# Shaping a nanobody against a Streptomyces acyl carrier protein

The target is an acyl carrier protein from Streptomyces. The site is mostly helical, with a patch of glutamates beside a stretch rich in alanine and threonine.

Target sequence: MATTASHLIEILSHKFDLGDHITPTTPFTDLDLDSLVLVELAVILSRTYGVPVDESELAEAGTVDEVVALLATKRTAAA

Starting nanobody (VHH): EVQLVESGGGLVQAGGSLRLSCVASGITVSTNVLAWYRQPPGNERDWVATILSGGALYADSVKGRFTVSRDNAKNTLYLQMNSLEPEDTATYYCWDPTTEIWGQGTLVTVSS

Modelled complex:
Amino acid sequence: MATTASHLIEILSHKFDLGDHITPTTPFTDLDLDSLVLVELAVILSRTYGVPVDESELAEAGTVDEVVALLATKRTAAA
Amino acid sequence: EVQLVESGGGLVQAGGSLRLSCVASGITVSTNVLAWYRQPPGNERDWVATILSGGALYADSVKGRFTVSRDNAKNTLYLQMNSLEPEDTATYYCWDPTTEIWGQGTLVTVSS
């Protein structure tokens, strides 16, 4: 879970260039997450974690911790 | 320690409504991701809904019929189930993905 959170922070900070001080609890409202970023992030997470997630679902998550929890619910449902 | 206690299950006719409750202790419902699952008799546990800070997500089979909400004063998660169908018959569970704690479940039986 912490490793998943760190990976997601790396993606947001570096691939999407959204800031250098993102933490697992940083509100996404402090980041300029537009719909295109969410679509790309959904593709990345779906491929990386092997679960179906889309941009509308990511839009409901408010922090990295919530995205990690969302992925956990997807993995439990898939098993 | 984290505890989740579900209640509100029962027997209801098809087309009817029920509201389930999940009372939490050890975690704060307003700031945590929580999920509803259900296990139909003789089947595997299925995802129903997840509540996030921006809103809730629903399985396709329940979209438009089920609504998740929070009562922060009571530290309680609700599942409002409308237009119930016999296929909704299951034991419903509240789940915390962070602690991996499940509640004990509450049985919902929808009769035709």

All structures here are computed, so every effect on binding is a prediction rather than a measurement. Numbering is sequential along each chain, with no antibody scheme applied.

Initially, binder residues L52, S53, G54, G55 and L57 in CDR2 face the acidic patch around target E57, E60 and E66. Binder V33 in CDR1 lies against E66 and A69, while framework Y37 and CDR3 residues W95 and P97 cover the target helix from A69 to T76. Each candidate is built on the current lead and compared with it.

## CDR2 and its surroundings

A35D+G54W is a poorer predicted binder than the starting design. Beforehand, A35 in CDR1 only grazes target T73, and G54 shares a backbone hydrogen bond with target E60. The candidate has no reliable pose. A partly buried charge or an oversized loop residue could be responsible, but the pair cannot be separated.

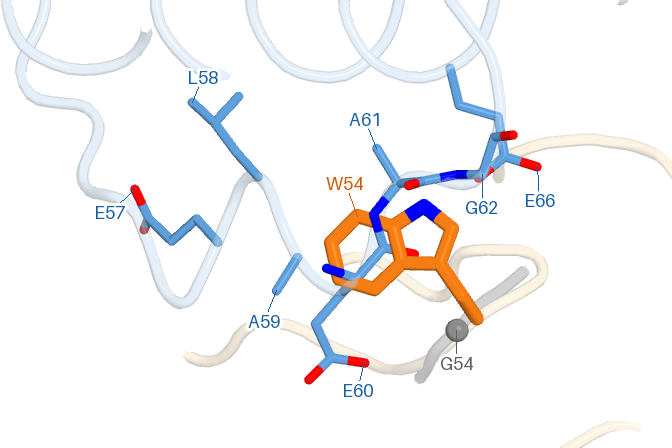
G54W overlaid on the earlier pose, with the old residue gray, the new side chain orange and target residues, including E60, G62 and E66, blue. Each close-up shows one of several predicted models, with close polar atoms joined by dashes; the text goes by what most predictions agree on, which may be fewer bonds.

L57V, in CDR2, gives a better predicted binder and becomes the current lead. Leucine rests against target E57 and L70, whereas valine meets E57 and E60. Binder Y37 also gains packing with target T73, and binder T50 with L70, suggesting that the shorter side chain lets neighboring residues settle closer.

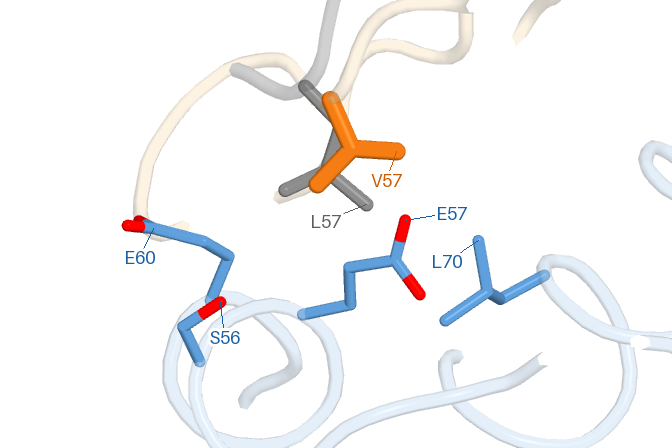
L57V beside target S56, E57, E60 and L70.

With T50F, the candidate is a much poorer predicted binder. This CDR2 threonine sits against target L70 and T73 and hydrogen-bonds to T73. Phenylalanine removes the hydroxyl and adds a large ring, probably too much for the space, although no dependable pose emerges to confirm that.

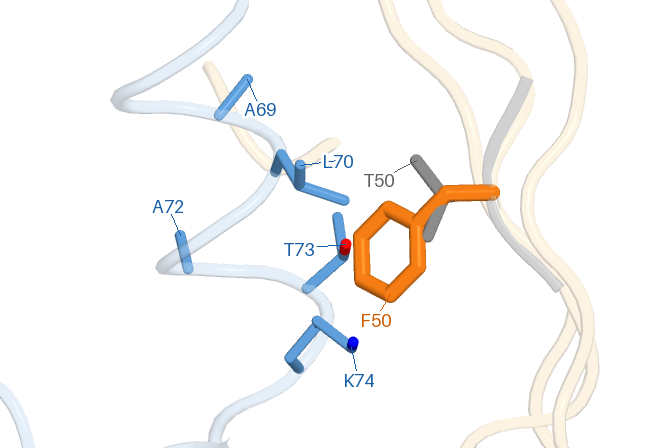
T50F superimposed on the earlier pose, near target L70, T73 and K74.

S53G+G55P makes a far poorer predicted binder. In the current lead, S53 hydrogen-bonds to target E66 and the backbone of G62, while the G55 backbone bonds to target E60. Glycine lacks serine's hydroxyl, and proline has no amide hydrogen to donate, so either mutation might explain why the candidate cannot be placed with confidence.

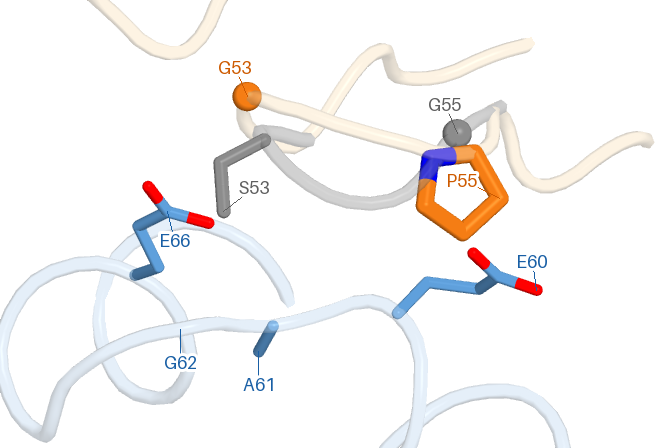
S53G+G55P laid over the earlier pose, with target E60, A61, G62 and E66.

L52R yields a much poorer predicted binder. Leucine nestles against target E60, A61 and L70, and the arginine candidate finds no convincing pose. A positive charge looks attractive near glutamates, but this position seems to need compact, nonpolar packing.

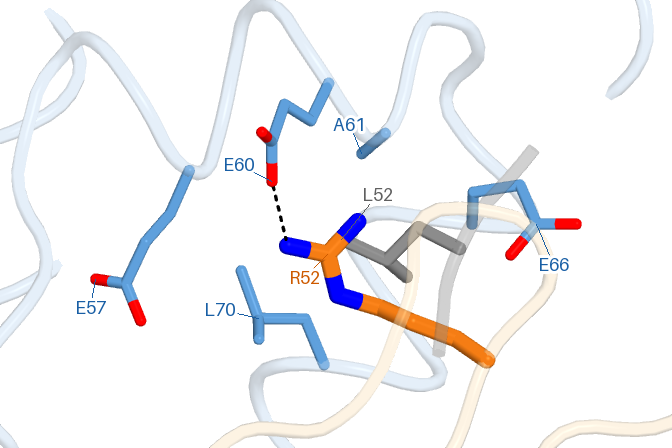
L52R among target E60, A61, E66 and L70.

## CDR1 and CDR3 around target A69

V33R+P97L is a far better predicted binder, and both mutations join L57V in the current lead. Arginine keeps valine's contact with target A69 and turns simple packing against E66 into a salt bridge. L97 touches target A69, where proline touches both A69 and T73.

CDR2 adjusts too: binder L52 trades target E60 and L70 for E66, V57 picks up L70, and G54 loses its bond to E60. Framework D60 also ends up near the like-charged target D54. The salt bridge is a plausible source of the gain, but neither mutation is tested alone.

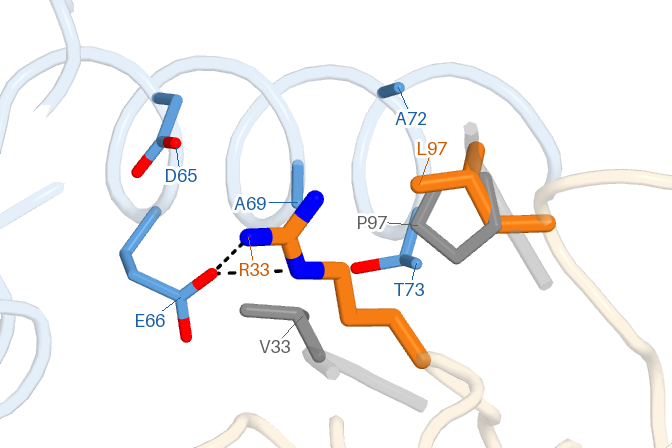
V33R+P97L facing target D65, E66, A69, A72 and T73.

L97F produces a poorer predicted binder. The ring keeps leucine's contact with target A69 and adds A72, and binder D60 is no longer close to target D54. Both changes look favorable, so the contacts do not explain this result.

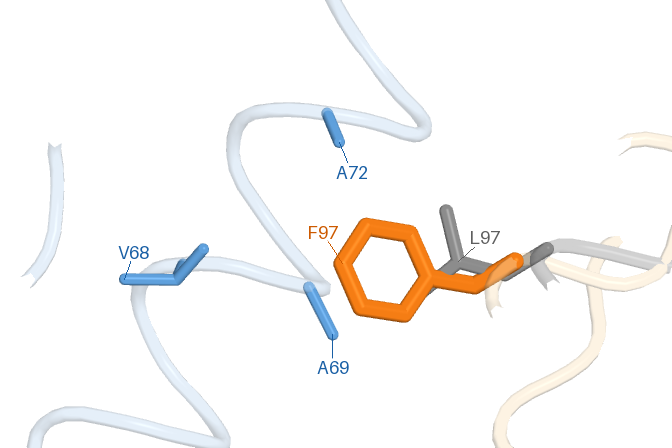
L97F next to target V68, A69 and A72.

## The two ends of the site

G55Y is a much poorer predicted binder. Glycine now only brushes target E60, and the tyrosine candidate has no trustworthy pose. With so little direct contact to lose, glycine may matter for its small size or the backbone angles it allows in the CDR2 turn.

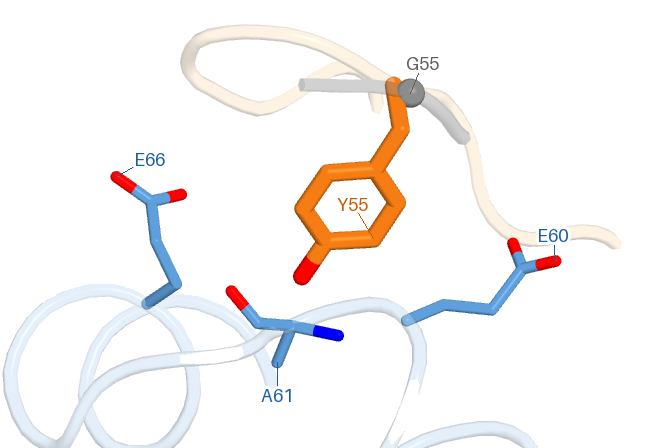
G55Y near target E60, A61 and E66.

In CDR3, W95K results in a far poorer predicted binder. Tryptophan lies across target T73 and T76, while the placement with lysine is uncertain. A flexible, charged chain is presumably a poor substitute for a broad ring against these uncharged threonines.

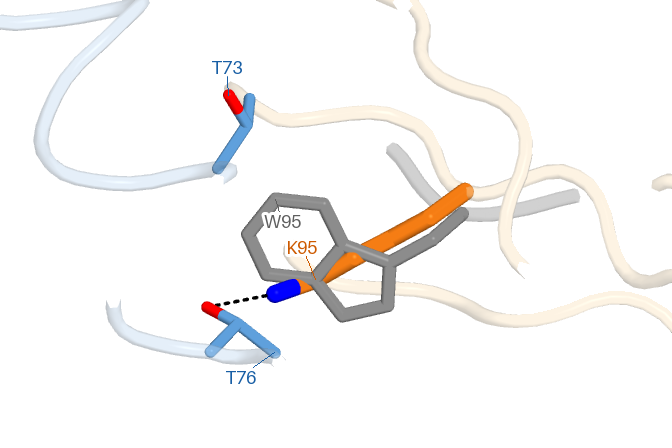
W95K alongside target T73 and T76.

## CDR2 at the acidic patch

The L52N+V57I candidate is a much poorer predicted binder. In the current lead, L52 contacts target A61 and E66, and V57 contacts E57, E60 and L70. No clear pose survives the mutations. Added polarity at 52, added bulk at 57, or both could disturb that packing.

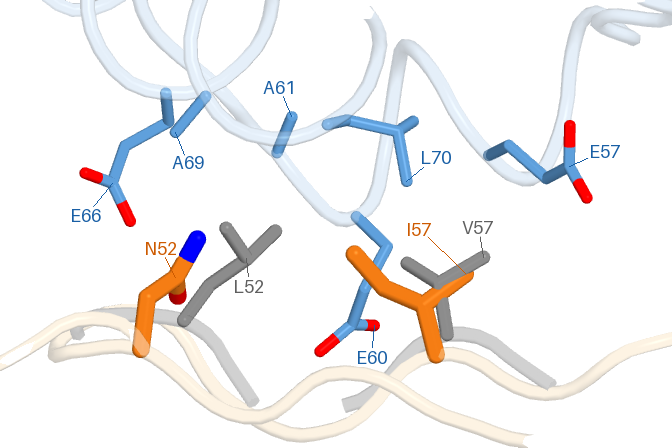
L52N+V57I overlaid on the earlier pose, around target E57, E60, A61, E66 and L70.

V57N on its own gives a far poorer predicted binder, with no reliable pose. Asparagine is close to valine in size, which points to polarity or shape as the problem. Valine probably suits target L70 and the carbon portions of E57 and E60 better than an amide does.

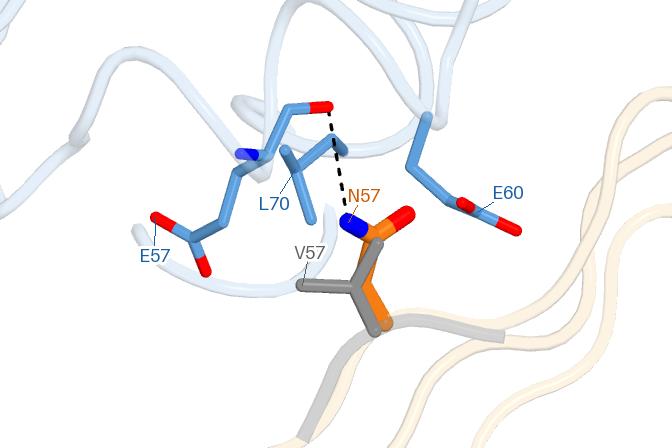
V57N with target E57, E60 and L70.

T31N+S53P comes out as a much poorer predicted binder. Position 31 in CDR1 makes no lasting target contact with either residue. The S53 backbone hydrogen-bonds to target E66, whereas proline only skims it, and binder L52 loses its E66 contact as well. Proline's missing amide hydrogen is the likelier cause, though T31N cannot be excluded.

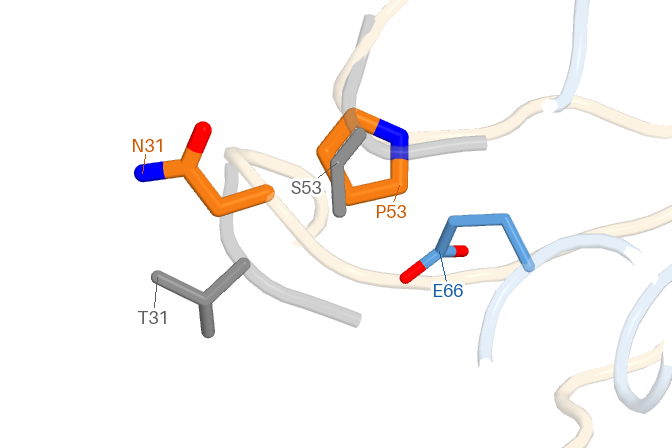
T31N+S53P shown with target E66.

G55F makes a far poorer predicted binder. Unlike the lightly touching glycine, phenylalanine presses against target E60 and A61. However, binder T50 loses target L70, V57 loses E60, and L52 exchanges A61 for A69. The ring appears to gain its contacts at its neighbors' expense, consistent with the tyrosine result at this position.

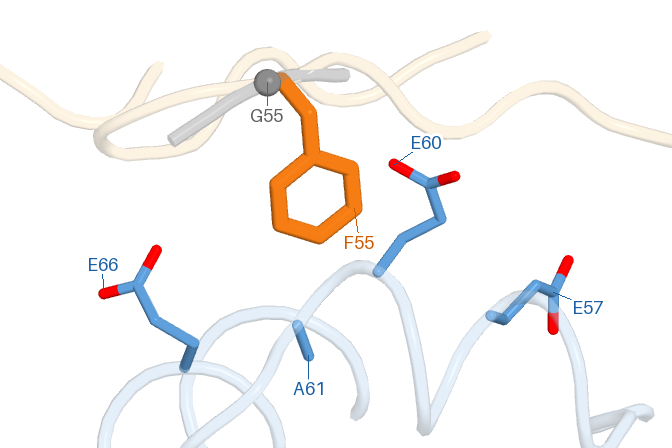
G55F beside target E57, E60, A61 and E66.

S53T yields a better predicted binder and is carried into the current lead. At this stage serine bonds to target E66 only through its backbone. Threonine keeps that bond and adds a side-chain hydrogen bond, and the binder's G54 backbone now bonds to E66 too. The branched side chain may steady the turn with its donors aimed at the carboxylate.

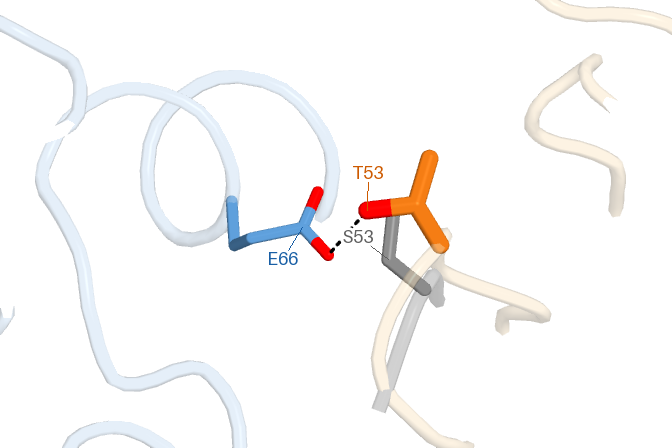
S53T next to target E66.

## The loops along the target helix

R33S+L97D is a much poorer predicted binder. Arginine's salt bridge to target E66 disappears, as does the packing of both positions against A69. The nanobody adopts a different pose, where S33 has no consistent partner and D97 hydrogen-bonds to target T4. Losing a positive charge and adding a negative one may each disfavor the original acidic site.

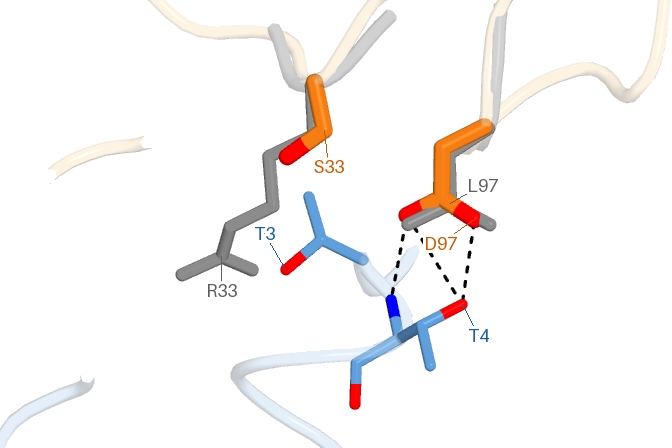
R33S+L97D near target T3 and T4, with the old binder laid onto the new pose.

With L52P, the result is a far poorer predicted binder. Leucine contacts target A61 and E66, while the proline candidate cannot be positioned reliably. Proline has less reach and restricts the backbone, so it may both remove packing and distort the adjoining turn.

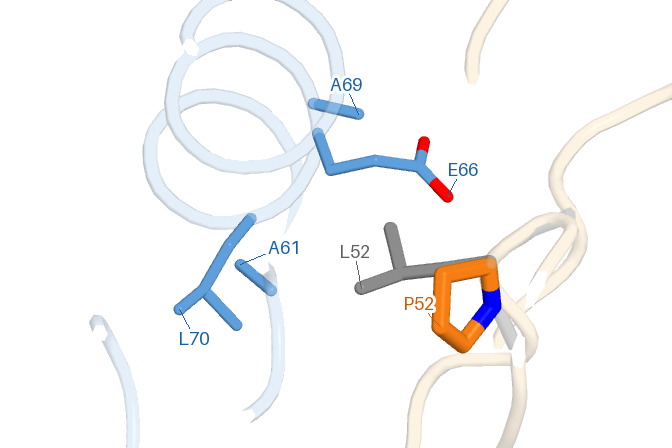
L52P superimposed on the earlier pose, by target A61, E66, A69 and L70.

T50K+L52Y gives a much poorer predicted binder. It replaces both the threonine that meets target L70 and T73 and the leucine against A61 and E66, leaving no credible pose. Crowding by the larger side chains would fit the T50F and L52R results, though neither mutation can be singled out here.

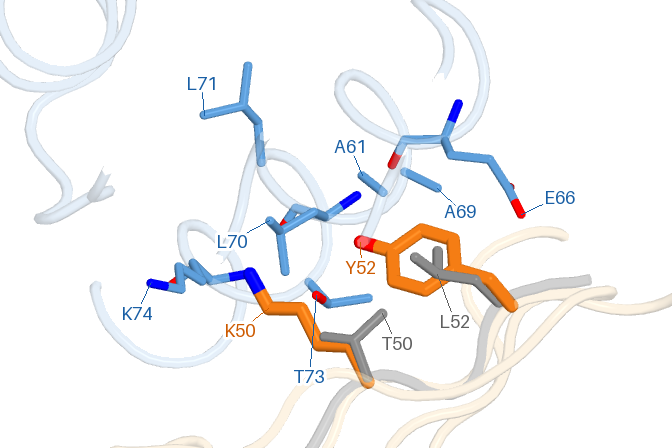
T50K+L52Y laid over the earlier pose, with target A61, E66, L70 and T73.

## The whole interface

The best design carries V33R+S53T+L57V+P97L. It is a far better predicted binder than the start, and its interface is modeled with confidence.

Final sequence: EVQLVESGGGLVQAGGSLRLSCVASGITVSTNRLAWYRQPPGNERDWVATILTGGAVYADSVKGRFTVSRDNAKNTLYLQMNSLEPEDTATYYCWDLTTEIWGQGTLVTVSS

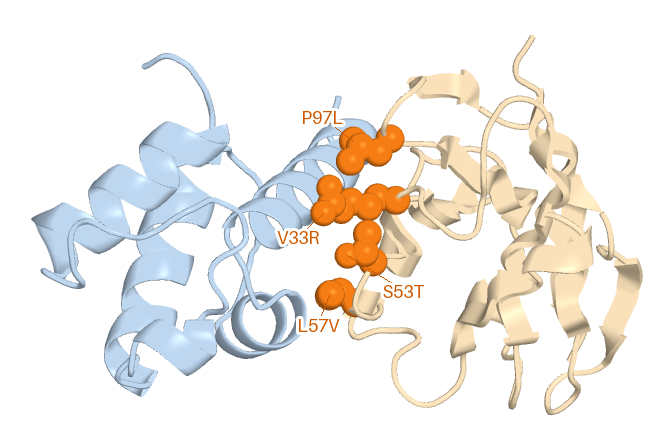
The final complex, with the target pale blue, the binder pale orange and side chains that differ from the start as orange spheres.

The predictions favor a binder that concentrates its polar contacts on target E66, with arginine at 33 for a salt bridge, threonine at 53 for its hydroxyl, and backbone donors at 53 and 54. Around these they favor closely fitted aliphatic residues: leucine at 52, valine at 57, and leucine over phenylalanine at 97. Toward target T73 and T76, the modeled interface rests on small binder residues A35 and T50 and on aromatic Y37, W47, W95 and W102, although W95 is the only one of those rings tested.

The predictions disfavor bulk at binder positions 50 and 55, polar replacements at 52, 57 and 95, and proline in the CDR2 turn. Paired mutations also cast doubt on tryptophan at 54 and aspartate at 35 or 97. Acidic as the site is, positive charge appears useful only where it can reach a carboxylate without displacing essential packing.